Engineer: The target is the putative mRNA interferase YoeB from Fusobacterium.

Target sequence: MDNYKWNPDGWREYLNWVAQNKINIVEKIINLIEDILKNGALKGIGKPERLKHTKNKILYSRRIDQYNRLIYGIEAETNKPYFISCIGHYKNLKEILKRVEDIELK

Starting nanobody: QVQLVESGGGSVQAGGSLRLSCVASGDINDDYAMGWFRQAPGKEREGVAALALSDGEAYYADSVKGRFTVSLDNAKNTVYLQMNSLKPEDTALYYCAALSRYGGSGSYERFIQYWGQGTQVTVSA

Analyst: All structures and binding effects here are predictions, so experiments might show something different.

Engineer: Numbering each chain sequentially, what do the nanobody's CDR3 mutations Y102R and G104S do? Y102 rests against target D2 and K5, while G104 grazes target N3.

Analyst: The design ranks better and becomes the running best. R102 keeps both contacts and adds a salt bridge to D2, which may outweigh its closeness to the positive K5. S104 only brushes target M1 and N3, and binder R101 loses its packing on target P8. Neither mutation can take sole credit.

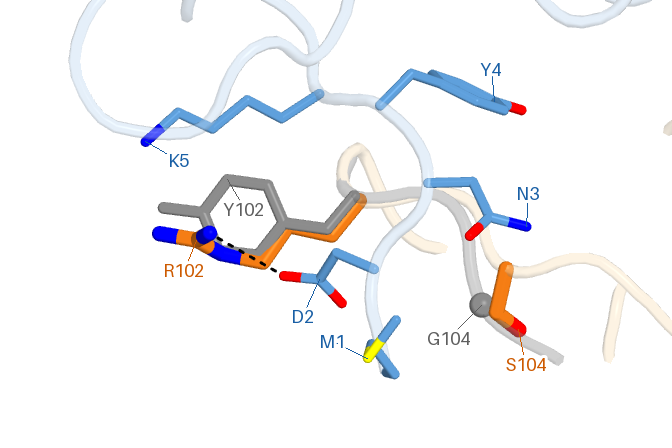
Y102R and G104S beside target M1 to K5, with old side chains gray, new ones orange and target residues blue. Each close-up shows one of several predicted models, with close polar atoms joined by dashes; the description keeps to bonds found in a majority of the models.

Engineer: What about S100W and G103N? In CDR3, S100 lightly touches target W11, and G103 forms backbone-to-backbone hydrogen bonds with target N3 and Y4.

Analyst: Predicted affinity decreases sharply, and no reliable pose emerges. The close backbone pairing may need glycine, or tryptophan may be too bulky.

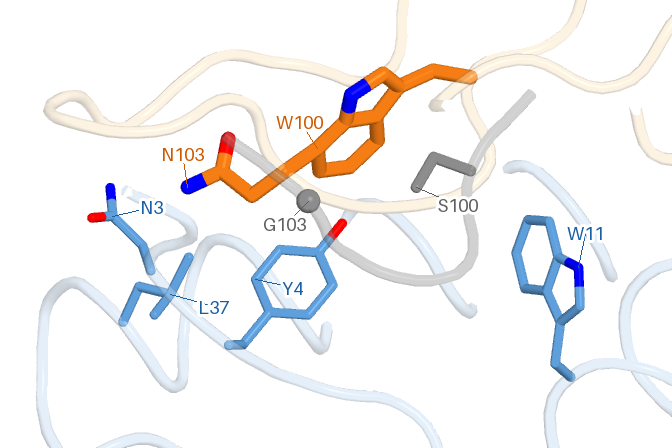
G103N and S100W with target N3, Y4, W11 and L37.

Engineer: And L99I with F111L in CDR3? L99 packs against target W11, Y14 and L15, and F111 against target V26 and I30.

Analyst: The modelled interface deteriorates. I99 only skims W11 and L15, while L111 keeps I30 but loses V26. Both remain hydrophobic, so shape and reach probably matter.

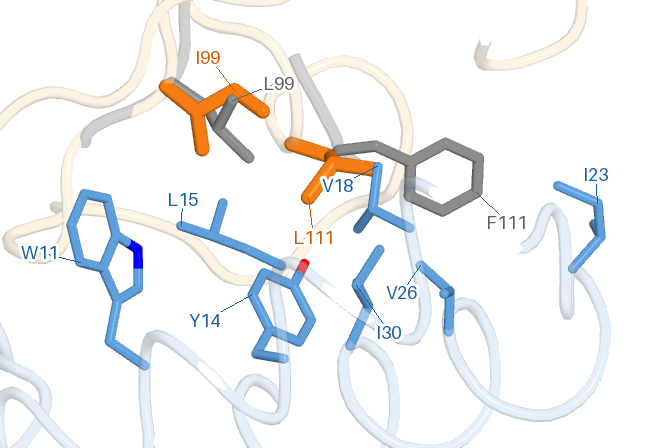
L99I and F111L with target W11, Y14, L15, V26 and I30.

Engineer: Suppose F111M comes with S105R, also in CDR3? S105 hydrogen-bonds to target N3, and F111 covers target V26 and I30.

Analyst: That design is predicted to bind more weakly. M111 retains both contacts, but R105 hardly reaches N3. The lost hydrogen bond could be responsible, as could the missing aromatic ring.

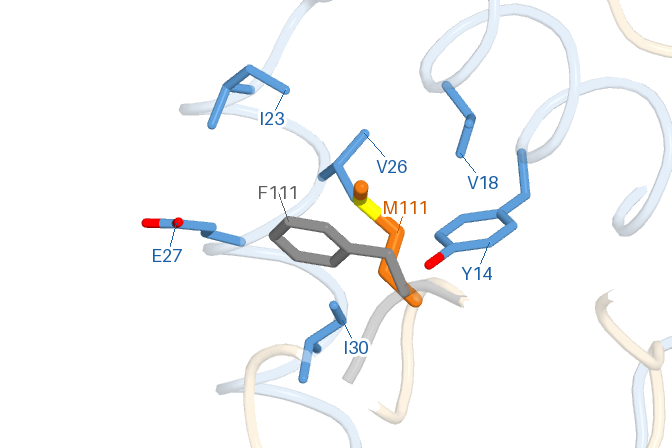
F111M among target Y14, I23, V26 and I30.

Engineer: How do A33E and L99K fare? A33, in CDR1, shares target W11 and L15 with L99, which also meets Y14.

Analyst: They rank far worse, with no dependable placement of the nanobody. Burying charged groups against this hydrophobic patch is probably costly.

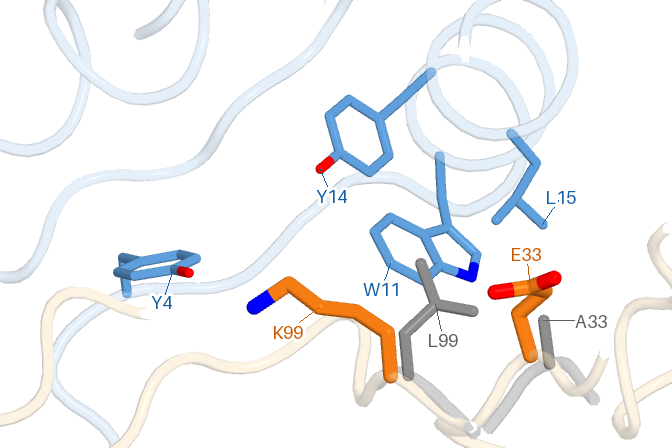
A33E and L99K near target W11, Y14 and L15.

Engineer: What of L99F with S104G? L99 sits on that same patch, and S104 has only glancing contact with target M1 and N3.

Analyst: The pair is predicted to impair binding. F99 holds target W11 and L15 but loses Y14, and G104 just grazes N3. The ring may fit less well than leucine, though restoring glycine could contribute.

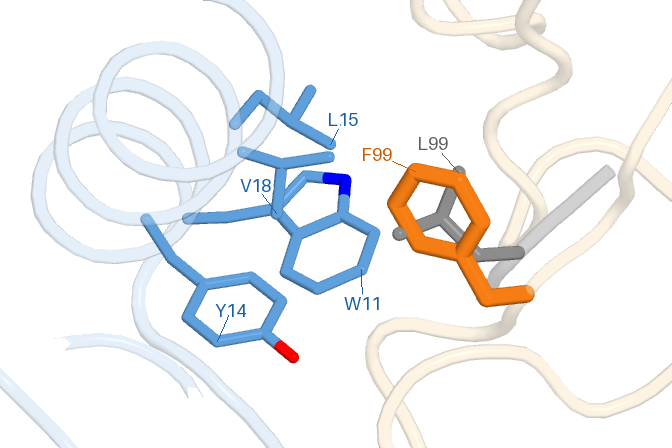
L99F with target W11, Y14, L15 and V18.

Engineer: And L99I with R101Y? Near L99's patch, CDR3 residue R101 lies against target W6 and W11, hydrogen-bonding to W6's backbone through both its own backbone and its side chain.

Analyst: This ranks far worse and gives no trustworthy pose. Tyrosine probably cannot reproduce arginine's side-chain bond, and L99I may add to the damage.

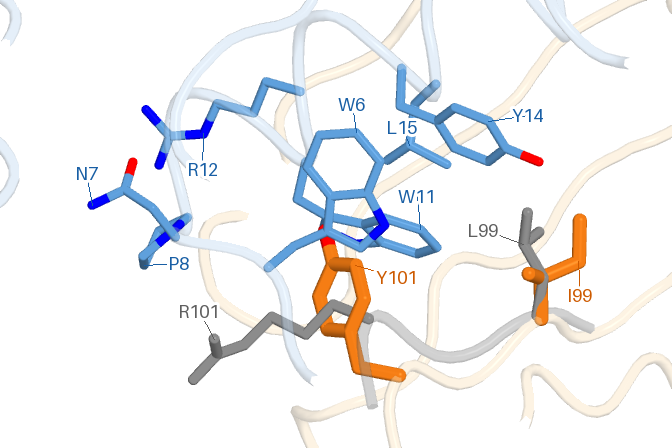
R101Y and L99I laid onto the running best's pose, near target W6, W11, Y14 and L15.

Engineer: What happens with A33L, L99F, R102G and R110G? A33 and L99 contact target W11 and L15, R102 pairs with target D2, and R110 in CDR3 hydrogen-bonds to target N31.

Analyst: Predicted affinity decreases greatly, leaving the pose uncertain. Crowding around W11 and removing the arginines' polar contacts are both plausible causes.

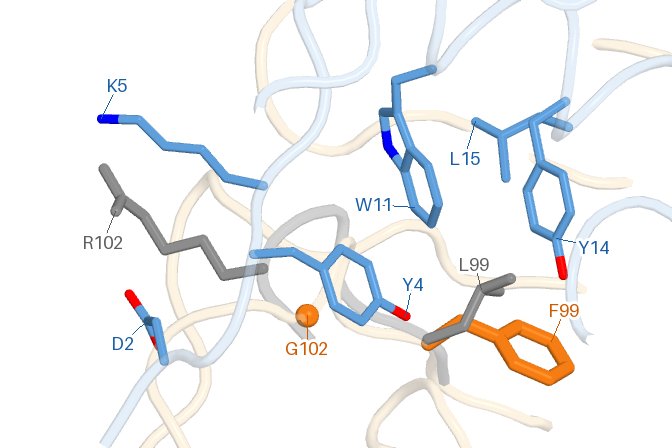
R102G and L99F overlaid on the running best's pose, with target D2, K5, W11 and L15.

Engineer: How about A33V, R102G, S104V and F111L? On the target, A33 meets W11 and L15, R102 meets D2 and K5, S104 brushes M1 and N3, and F111 covers V26 and I30.

Analyst: The design ranks far worse, without a credible pose. Several contacts may suffer together, but their effects cannot be separated.

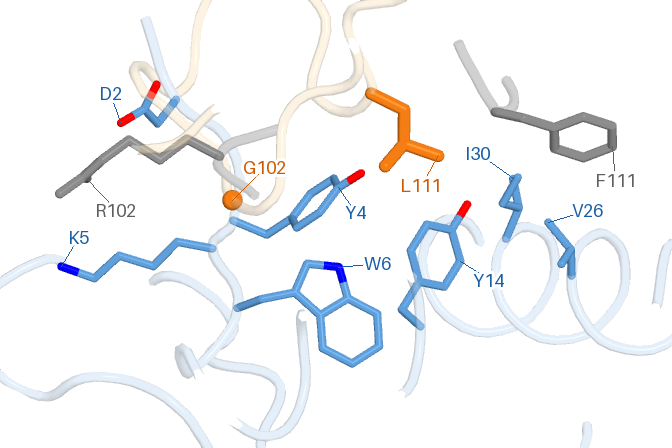
F111L and R102G placed on the running best's pose, beside target D2, K5, V26 and I30.

Engineer: And D55Q with G103I? D55 in CDR2 forms a salt bridge with target R12, and G103 pairs with the backbone of target N3 and Y4.

Analyst: They are predicted to impair binding severely, and the complex has no reliable arrangement. Glutamine removes the charge facing R12, while branched isoleucine may obstruct the backbone pairing.

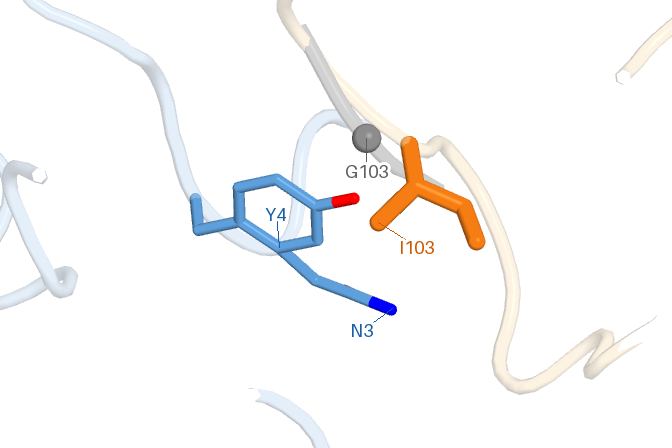
G103I beside target N3 and Y4.

Engineer: What do Y59N, R101Y, R102K and G103S do? Y59 in CDR2 lies along target R12, L15 and N16, while the other three engage target D2 through W6, plus W11.

Analyst: This design is predicted to bind far more weakly, with its pose unresolved. Lysine preserves the charge at 102, but the neighbouring mutations may disrupt backbone pairing, and asparagine offers less packing surface at 59.

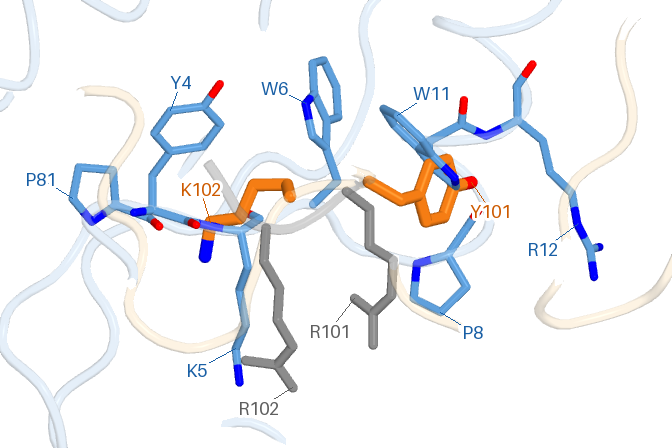
R101Y and R102K superimposed on the running best's pose, near target Y4, K5, W6 and W11.

Engineer: Then A33F with R101M? A33 touches target W11 and L15, and R101 holds target W6 and W11.

Analyst: It ranks far worse, and its contacts cannot be read with confidence. Phenylalanine may overfill alanine's space, and methionine lacks arginine's side-chain hydrogen-bond donors.

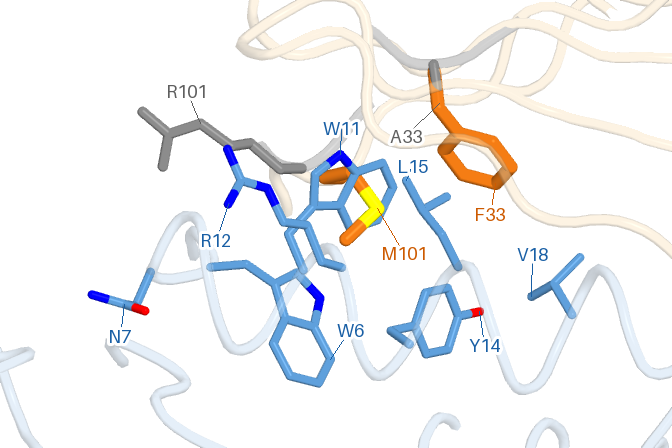
R101M and A33F laid onto the running best's pose, with target W6, W11 and L15.

Engineer: What about A52P and Y59L in CDR2? A52 scarcely reaches target L15, while Y59 lies along target R12, L15 and N16.

Analyst: The modelled interface improves, making this the running best. P52 packs against L15, and L59 keeps tyrosine's partners. Binder D62 gains a backbone hydrogen bond to target Q20, though binder L99 loses L15. Together the new side chains may fit this helix more snugly.

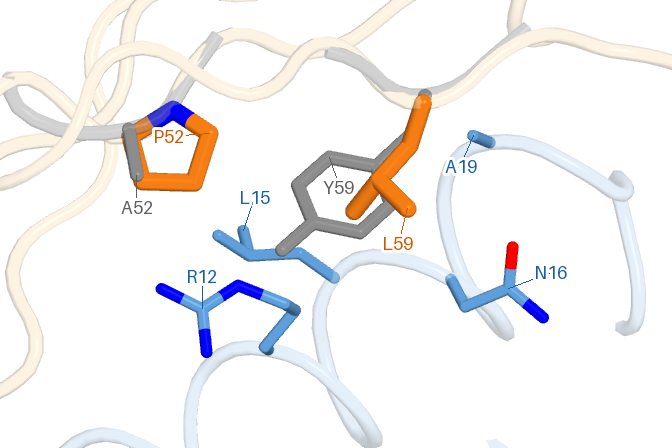
Y59L and A52P with target R12, L15, N16 and A19.

Engineer: And R110L with F111Y? In the running best, R110 hydrogen-bonds to target N31 and forms a salt bridge with E34, while F111 rests on target V26.

Analyst: Predicted affinity increases, and both mutations carry forward. L110 packs against target I23 and V26 and makes a backbone hydrogen bond to Y14. Y111 contacts target Y4, I30, I33 and E34, hydrogen-bonding to E34. Binder S105 also gains hydrogen bonds to target N3 and E34. Leucine seems to take over the hydrophobic spot while tyrosine reaches a site suited to both its ring and its hydroxyl.

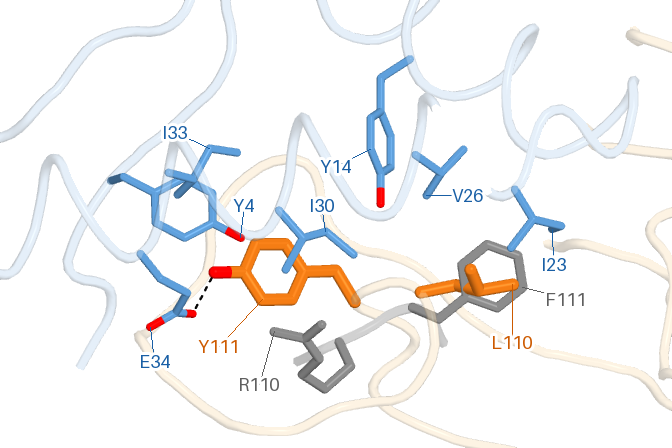
F111Y and R110L among target Y4, Y14, I23, V26, I30, I33 and E34.

Engineer: How do Y32L in CDR1, S54A in CDR2, and S107Y and I112V in CDR3 fare? None of the old residues touches the target consistently.

Analyst: The design is predicted to bind more tightly and becomes the running best. Y107 lies against target I30, N31 and E34, and binder L99 regains target L15. The other three still make no lasting contact. Tyrosine's added surface is a likely explanation, but no design isolates it.

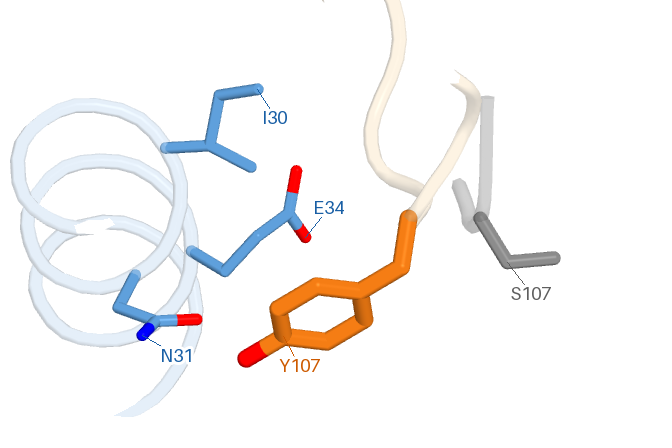
S107Y beside target I30, N31 and E34.

Engineer: What about R102G with G103A? R102 now rests against target D2 and K5, and G103 still pairs with the backbone of target N3 and Y4.

Analyst: The modelled interface deteriorates greatly. G102 only skims the target, and A103 touches Y4 but loses its backbone bond there. Binder S104, S105 and L99 lose contacts with target M1, N3 and L15, respectively. Binder D31 gains a salt bridge to target K5 but nears the negative D2, while binder R101 approaches the positive K5. The added methyl group, the missing arginine or both may shift the loop.

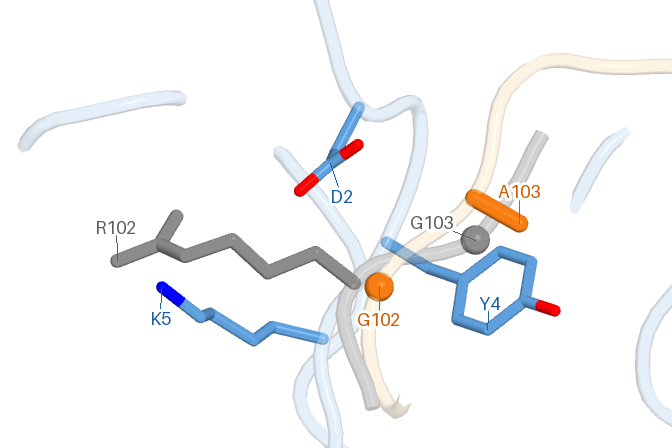
G103A and R102G with target D2, Y4 and K5.

Engineer: Which design is best overall?

Analyst: The one carrying Y32L, A52P, S54A, Y59L, Y102R, G104S, S107Y, R110L, F111Y and I112V. It ranks far better than the start, with a confidently predicted interface.

Final nanobody: QVQLVESGGGSVQAGGSLRLSCVASGDINDDLAMGWFRQAPGKEREGVAALPLADGEALYADSVKGRFTVSLDNAKNTVYLQMNSLKPEDTALYYCAALSRRGSSGYYELYVQYWGQGTQVTVSA

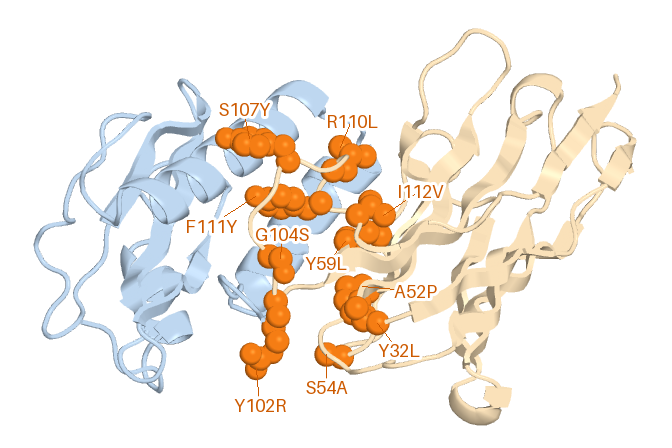
The whole final complex, with the target pale blue, the binder pale orange and side chains that differ from the start as orange spheres.

Engineer: What does this target want from a binder?

Analyst: The predictions favor a CDR3 that pairs with the backbone of target N3, Y4 and W6, using arginine at 101 and glycine at 103, with arginine at 102 beside target D2. Around target W11 and L15, they favor compact nonpolar binder residues: A33, P52, L59 and L99, with an acidic D55 facing target R12. Along target I23 to E34, they favor leucine at binder position 110 and tyrosines at 107 and 111, combining packing with a hydrogen bond from Y111 to target E34.

They argue against enlarging binder A33 or G103, replacing L99 or R101, cutting R102 to glycine, or putting charges on the hydrophobic patch. Every design changes several residues, so each single-position preference remains an inference.